# Mutating a helical minibinder against a fungal cupin domain

The target is a ChrR-like cupin domain-containing protein from Agaricomycotina, and the sequence may cover just one domain of it.

Target sequence: MPKPQTEFQDSAAIPAAYITPADPASTGHTTIRVLSRDPETGDQTAILHHPPGAEWGEAGGVTHVYYEECVILKGRIYDKSLGKWFGPGNFCCRNPGMVHGPYMSDEKEGCEEIAYIRYPPKA

The starting binder has 76 residues: GDDEERERELWREISRLYREFQEIYKNRGDDAKEQVEKLLRKLEDLAKDVKDFEQLQAAAQMVETDAETFIDELED

Backbone model:
């Protein structure tokens, strides 16, 4: 079993970490709550919170080294390249290296999404 | 207090390293491996400073995993 087993628990009780370069006291930084992580691969399930009115991915978009599947739980995200808002229930599935965004979150609610992150196997 | 100020300083440093990594990965210059190895050394230097901050450890681990994954990709 790659991830440690856990029972039902409230994800709100898991401490959030900041993963953007914004000052933690500002409203513009994204947080992550890691729900489970495989210590060997780094694969994880996490909740990402984008605060109200956040913008990210400027200067050419966002890319990741990992596979990413996401479902929006609350609020909404504006994809500037697609020119559309996406709210709860919308999902995506991204291969490593896919350029996406830039993004903006809702001015009042921000955006919260659950992400499943898998890293490519090591050689 | 002092712990909160130190924690914010460490968050800024880790976030800056993550942004730096994302730029390296996106641009993929000829020296990308050397740049990421330098970034990994900076993360190693921060390891003792973040050990008492669970949230900072999680963030640092993600940056480290991303960076190591990229190096493995380049070596393939």
């Amino acid at each position: 079993m790659p991830k440690p087993q856990t029972e039902f628990q409230d994800s709100a009780a898991i401490p959030a970490a900041y993963i953007t370069p914004a000052d933690p006291a500002s409203t513009g930084h994204t947080t992550i709550r890691v729900l489970s992580r495989d210590p060997e691969t780094g694969d994880q399930t996490a909740i990402l919170h984008h605060p109200p009115g956040a913008e990210w991915g400027e200067a050419g978009g966002v890319t990741h080294v990992y596979y990413e599947e996401c479902v929006i739980l609350k609020g909404r995200i504006y994809d500037k390249s697609l020119g559309k808002w996406f709210g709860p229930g919308n999902f995506c599935c991204r291969n490593p290296g896919m350029v996406h965004g830039p993004y903006m979150s809702d001015e009042k609610e921000g955006c919260e999404e659950i992400a499943y992150i898998r890293y490519p196997p090591k050689a | 207090g002092d712990d909160e100020e130190r924690e914010r300083e460490l968050w800024r440093e880790i976030s800056r390293l993550y942004r730096e990594f994302q730029e390296i990965y996106k641009n993929r210059g000829d020296d990308a491996k050397e740049q990421v190895e330098k970034l990994l050394r900076k993360l190693e230097d921060l390891a003792k400073d973040v050990k008492d901050f669970e949230q900072l450890q999680a963030a640092a681990q993600m940056v480290e995993t991303d960076a190591e994954t990229f190096i493995d990709e380049l070596e393939d």

The site on the target spans a strand from A17 to P21, a central loop from G61 to Y66, and the tail from Y119 to A123. The binder meets it with helices 1 and 3. Every structure and binding effect here is computed, not measured.

Each trial mutates the binder and is compared with the working design, the best so far.

## Helix 1 and the target's strand

How does Y18W with R19W rate as a change to binding? Very harmful, the prediction says. In the starting binder, Y18 grazes the target's I19 and R19 rests against the target's P21. With both as tryptophan, the variant cannot be placed reliably on the target. Two bulky rings may crowd the strand, but neither can be blamed individually.

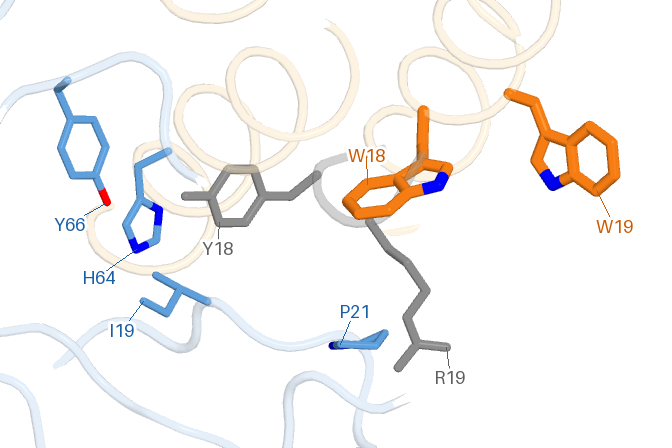
R19W and Y18W, laid onto the earlier pose near target I19, P21, H64 and Y66, with old side chains gray, new ones orange and target residues blue. Only one of the repeated predictions is pictured each time, with dashes for its possible hydrogen bonds; some don't hold up in repeat predictions, and the text doesn't count them.

Can I order S15F with Y18F without worrying about losing binding? No, predicted binding drops. The binder's S15 fits against target T20 and P21 and hydrogen bonds to the T20 backbone. Phenylalanine is much larger and cannot make that bond, while Y18F removes a hydroxyl near target I19. The variant's position is uncertain, so crowding is only a possible cause.

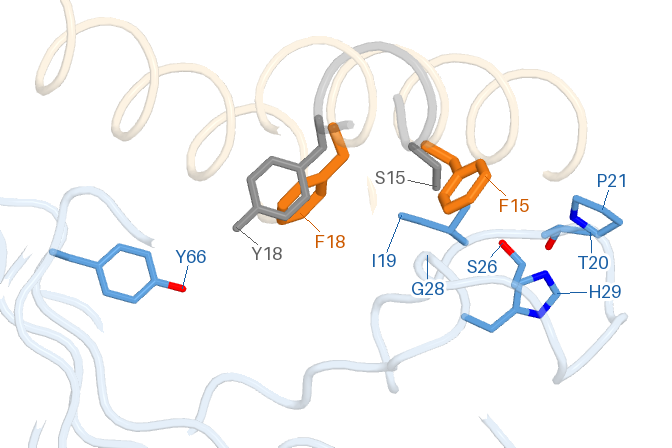
S15F and Y18F beside target I19, T20, P21 and H29.

## The margins of the interface

Which way does affinity move with E54D and D72E? Sharply downward, as modelled. Both sit on the binder's helix 3, where E54 has no lasting target contact and D72 only brushes target K122. Each mutation keeps the charge and shifts its reach by one carbon, yet no dependable pose emerges. These sparse contacts do not explain the loss.

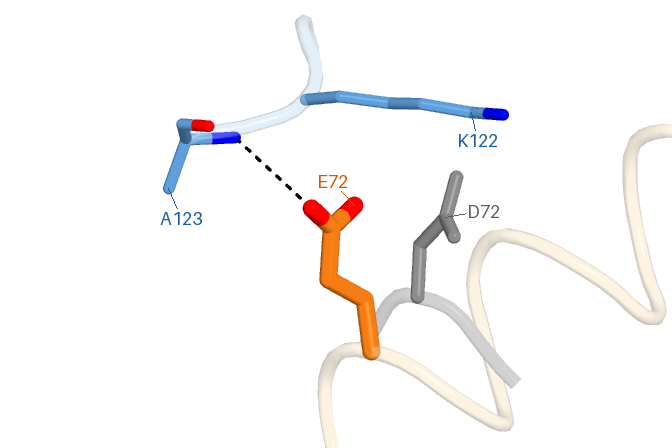
D72E near target K122 and A123.

Before I put R16L with R19A on the order sheet, does it hurt binding? Yes, predicted binding suffers badly. The binder's R16 skims target P21, and R19 lies against it. The pair strips two long, positive side chains from helix 1 and leaves no trustworthy pose. Lost reach or charge could matter, though the two mutations cannot be separated.

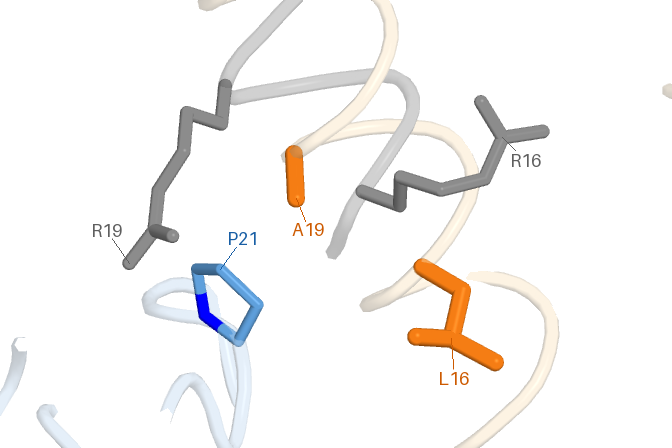
R16L and R19A beside target P21.

Would the variant with F70L and D72S bind better or worse than the working design? Better, by prediction. On helix 3, L70 gives up the faint contact F70 had with target V65. Where D72 only brushed target K122, S72 settles against it and hydrogen bonds to the backbone of target A123. A small, neutral hydroxyl may suit the tail, although neither mutation is tested alone.

Elsewhere, the binder's W11 trades target A17 for H29, and its K26 reaches target T63. Its Q55 leaves target P15 and forms a backbone-to-backbone hydrogen bond with target Y18. Both mutations enter the working design.

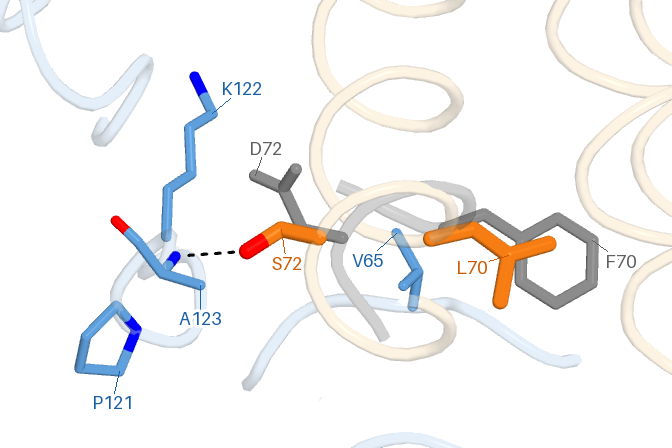
F70L and D72S near target V65, P121, K122 and A123.

How does E73M rate? Beneficial, most likely, going by the model. The binder's E73 has no consistent target contact, while M73 just reaches target V65. Replacing a charge with a flexible, nonpolar chain plausibly suits that valine. The contact is slight, however, and the binder's Y25 loses its hydrogen bond to the target's H64 backbone, so the explanation is tentative. E73M is carried forward.

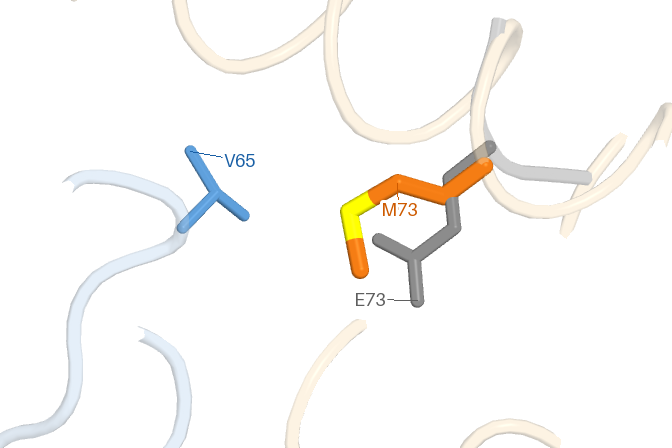
E73M beside target V65.

## The strand and the central loop

Can I order R19K with Q55R without losing binding? Yes, it is expected to hold steady. In the working design, R19 hydrogen bonds to the target's A22 backbone and leans on target P24, whereas K19 forms a salt bridge with target E58. On helix 3, R55 keeps glutamine's packing and backbone bond with target Y18 and adds another hydrogen bond to it. The binder's W11 loses target P21. Gains and losses appear to balance, and neither mutation is kept.

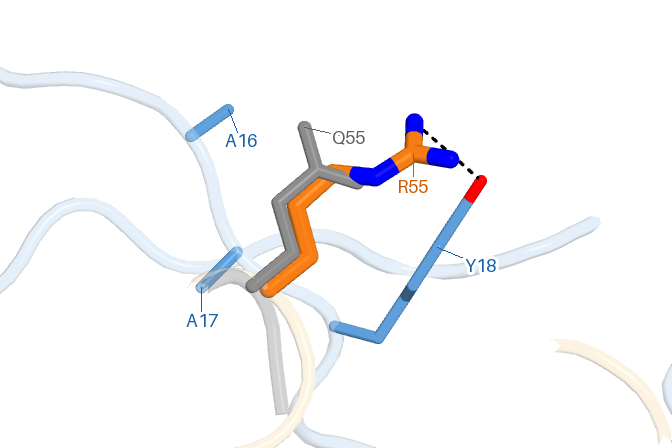
Q55R beside target A16, A17 and Y18.

Which way does affinity move with Q22L and M73W? Downward, in the prediction. On helix 1, Q22 lies against target T63 and hydrogen bonds to its backbone. Leucine cannot make that bond and only skims target A22, E58 and T63. The binder's W73 makes fuller contact than methionine, covering target V65 and P120. The lost bond may outweigh that gain, but the tryptophan could also be at fault.

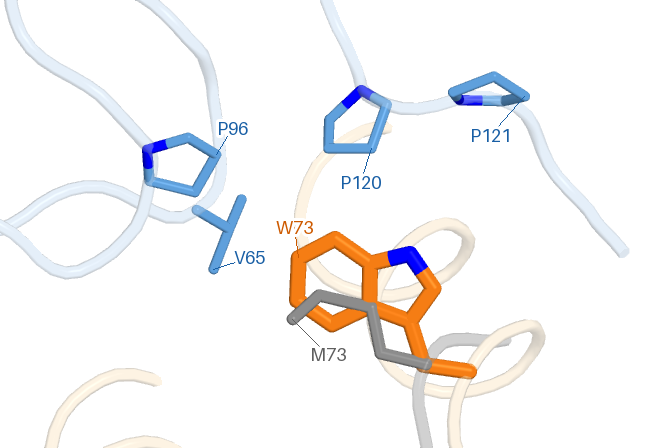
M73W among target V65, P96, P120 and P121.

Before I order S15Y, does it hurt binding? Yes, the predicted loss is large. Tyrosine touches target P21 as serine does, but helix 3 loosens its hold on the strand. The binder's L56 loses target Y18, its A59 loses target I19, and its Q55 exchanges the backbone bond with target Y18 for a bond to the A16 backbone. The binder's Y25 regains target H64's backbone, evidently too little to compensate. The ring probably needs more room than this position offers, consistent with the S15F pair.

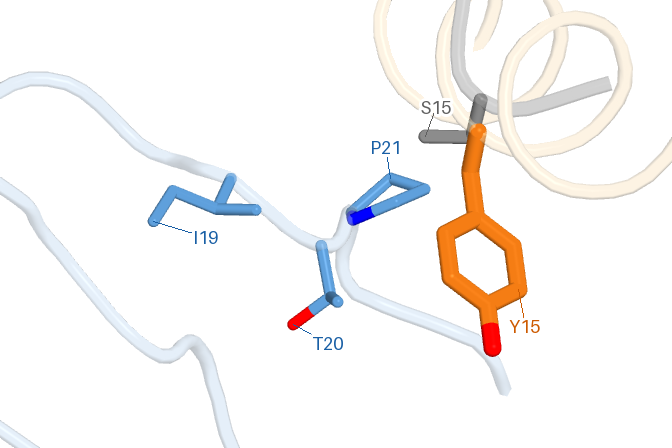
S15Y against target I19, T20 and P21.

Would the Y25F variant bind better or worse than the working design? Worse, as computed. Either ring on helix 1 nestles against target T63, H64, V65 and G97, but only tyrosine hydrogen bonds to the G97 backbone. The hydroxyl therefore seems to contribute in this design, and Y25 stays.

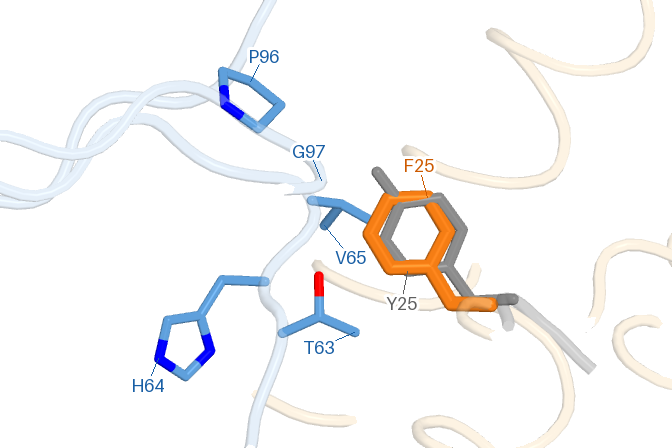
Y25F among target T63, H64, V65, P96 and G97.

## Packing along the strand and tail

How does W11L with A59M rate? Neutral, most likely, in the model. On helix 1, W11 covers target Y18, P21 and H29 and hydrogen bonds to the I19 backbone, while leucine retains only target Y18. On helix 3, M59 extends alanine's contact with target I19 to T20. Methionine may make up for some of the lost ring, but that is untested. The working design is unchanged.

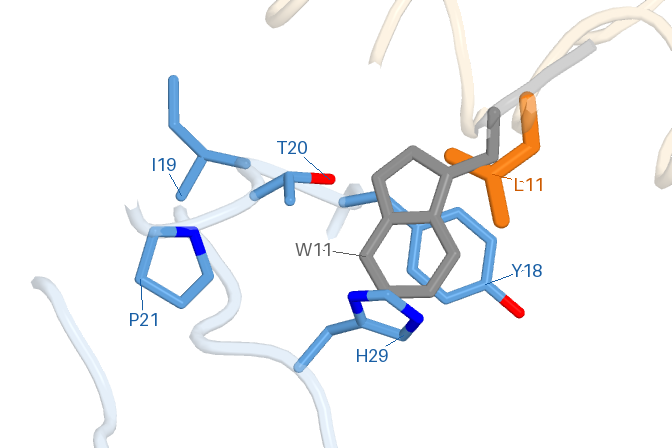
W11L near target Y18, I19, T20, P21 and H29.

Can I order E7S with E68I without losing binding? Yes, predicted binding stays level. S7 drops the glancing contact that the binder's E7 makes with target Y18. On helix 3, E68 only grazes target K122, while I68 lies against it, presumably along the lysine's carbon chain. Hydrogen bonds also appear from binder Y25 to the target's H64 backbone and from binder T65 to target R37. The extra contacts bring no clear benefit, and the pair is set aside.

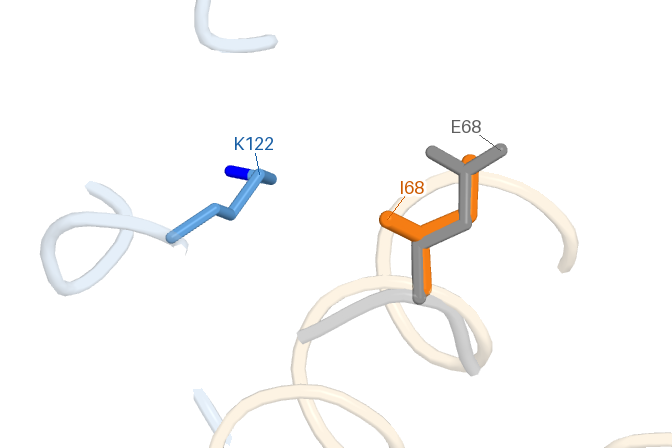
E68I beside target K122.

Which way does affinity move with A59V and D66A? Steeply downward, according to the calculation. V59 touches target I19 just as alanine does. The binder's D66, however, sits against target V65 and Y66 and hydrogen bonds to target Y119, while A66 barely reaches V65 and Y119.

Helix 1 contacts shift too: despite some gains, W11 loses target P21 and H29, and Q22 loses its bond to target T63. Removing the aspartate is the likelier cause, since position 59 accepts methionine alongside W11L, but a branched valine could also fit poorly.

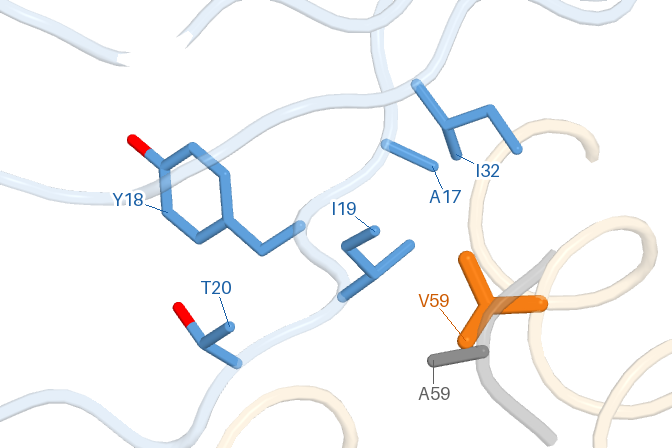
A59V near target A17, Y18, I19, T20 and I32.

Before I order W11F with R19K, does it hurt binding? No, the prediction is essentially neutral. F11 lies along target Y18, I19 and T20, without tryptophan's backbone bond or its reach to P21 and H29. K19 holds no lasting contact this time, and the binder's S15 loses target P21. Position 11 appears to tolerate smaller hydrophobic residues, and lysine again accompanies a neutral result. Neither mutation is adopted.

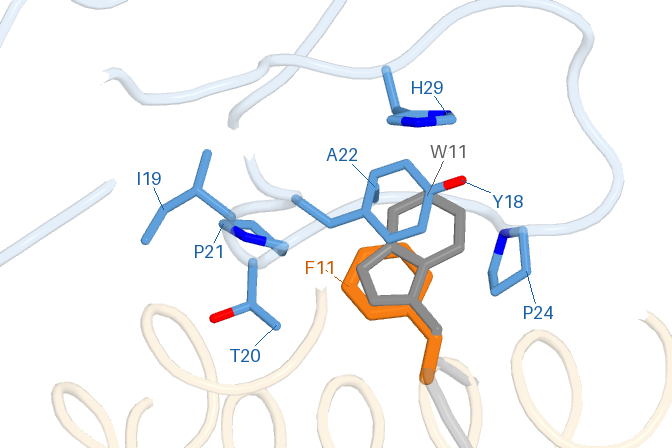
W11F near target Y18, I19, T20, P21 and H29.

## Backbone bonds and neighboring side chains

Would the variant with Y18Q and Y25F bind better or worse than the working design? Better, the model predicts. The binder's Y18 rests on target T20 and A22, whereas Q18 hydrogen bonds to the target's I19 backbone. F25 keeps the ring's contacts with the central loop and again lacks the bond to target G97.

Because Y25F alone is unfavorable in the same working design, the gain points to Y18Q, whose slender amide can pair with the strand's backbone. Y18Q is not tried alone, so the two may also cooperate. Both are carried forward.

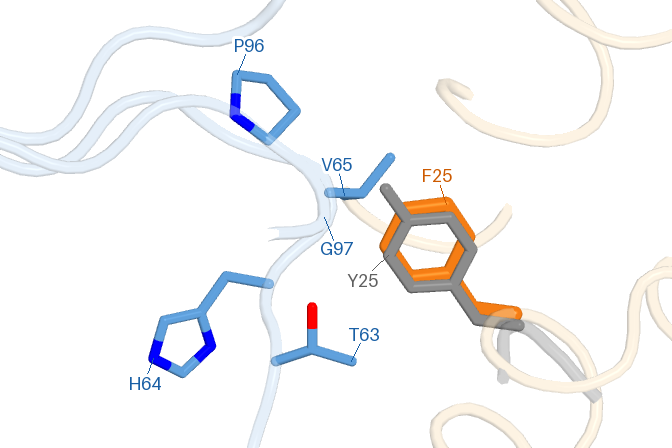
Y25F against target T63, H64, V65, P96 and G97.

How does R19Y rate? Probably harmful to predicted binding. The binder's R19 now only brushes target E58. Tyrosine gains contact with target D23 and P24, but the neighboring binder Q18 loses its bond to target I19. That loss, or the missing positive charge, may explain the result. A preference for charge would also fit the lysine, alanine and tryptophan variants.

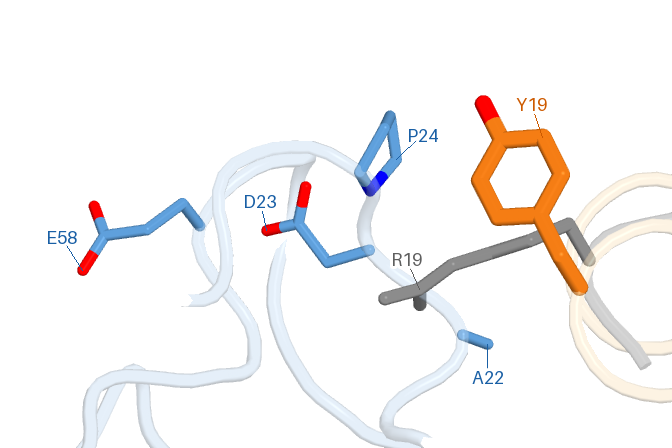
R19Y near target A22, D23, P24 and E58.

Can I order Q55K without losing binding? Yes, computed binding holds about steady. Lysine keeps the packing and backbone-to-backbone bond with target Y18 but loses glutamine's additional hydrogen bond there, while the binder's M73 closes in on target V65. As with arginine, the backbone pairing survives, which probably explains the tolerance. Q55 stays.

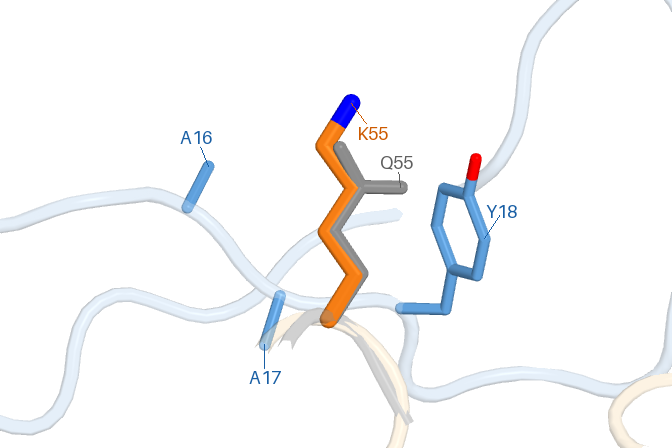
Q55K beside target A16, A17 and Y18.

Which way does affinity move with S15R? Downward, by prediction. Arginine touches target P21 as the binder's serine does, so the contacts alone do not explain the drop. Together with the phenylalanine and tyrosine variants, it suggests that large side chains fit poorly here. S15 stays.

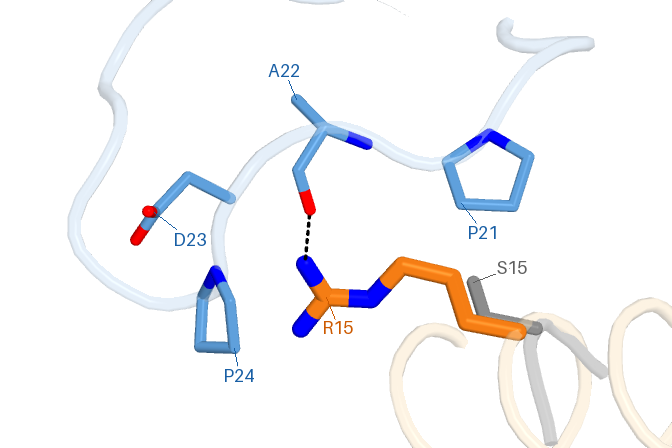
S15R near target P21, A22, D23 and P24.

## The resulting interface

The best design overall carries Y18Q, Y25F, F70L, D72S and E73M. It is predicted to bind far better than the starting binder, with a confidently modelled interface.

Its sequence: GDDEERERELWREISRLQREFQEIFKNRGDDAKEQVEKLLRKLEDLAKDVKDFEQLQAAAQMVETDAETLISMLED

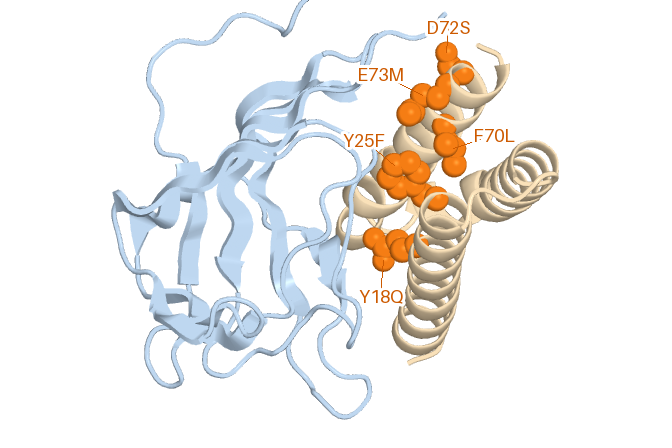
The whole final complex, with the target pale blue, the binder pale orange and the side chains that differ from the start as orange spheres.

## What this target wants from a binder

Along the target's strand, the predictions favor a hydrophobic residue at binder position 11, a small serine at 15 and a glutamine at 18 that bonds to the backbone. Position 19 does best with arginine or lysine. Binder L56, A59 and M62 cover target Y18 and I19, while position 55 pairs through its backbone and accepts several long, polar side chains.

At the central loop, they favor an aromatic ring at binder position 25, with tyrosine ahead of phenylalanine in the one direct comparison. Binder F21 and M73 lie near target V65. Binder Q22 and D66, which hydrogen bond to target T63 and Y119, seem worth preserving, though each is changed only in a pair. Toward the tail, the favored design uses binder T69 against target Y119 and P120, and a small, polar S72 against K122 and A123.

The predictions argue against bulk at binder position 15, aromatic rings at 19, and trading hydrogen bonds at 22 or 66 for nonpolar side chains. Added contact alone does not reliably improve predicted binding.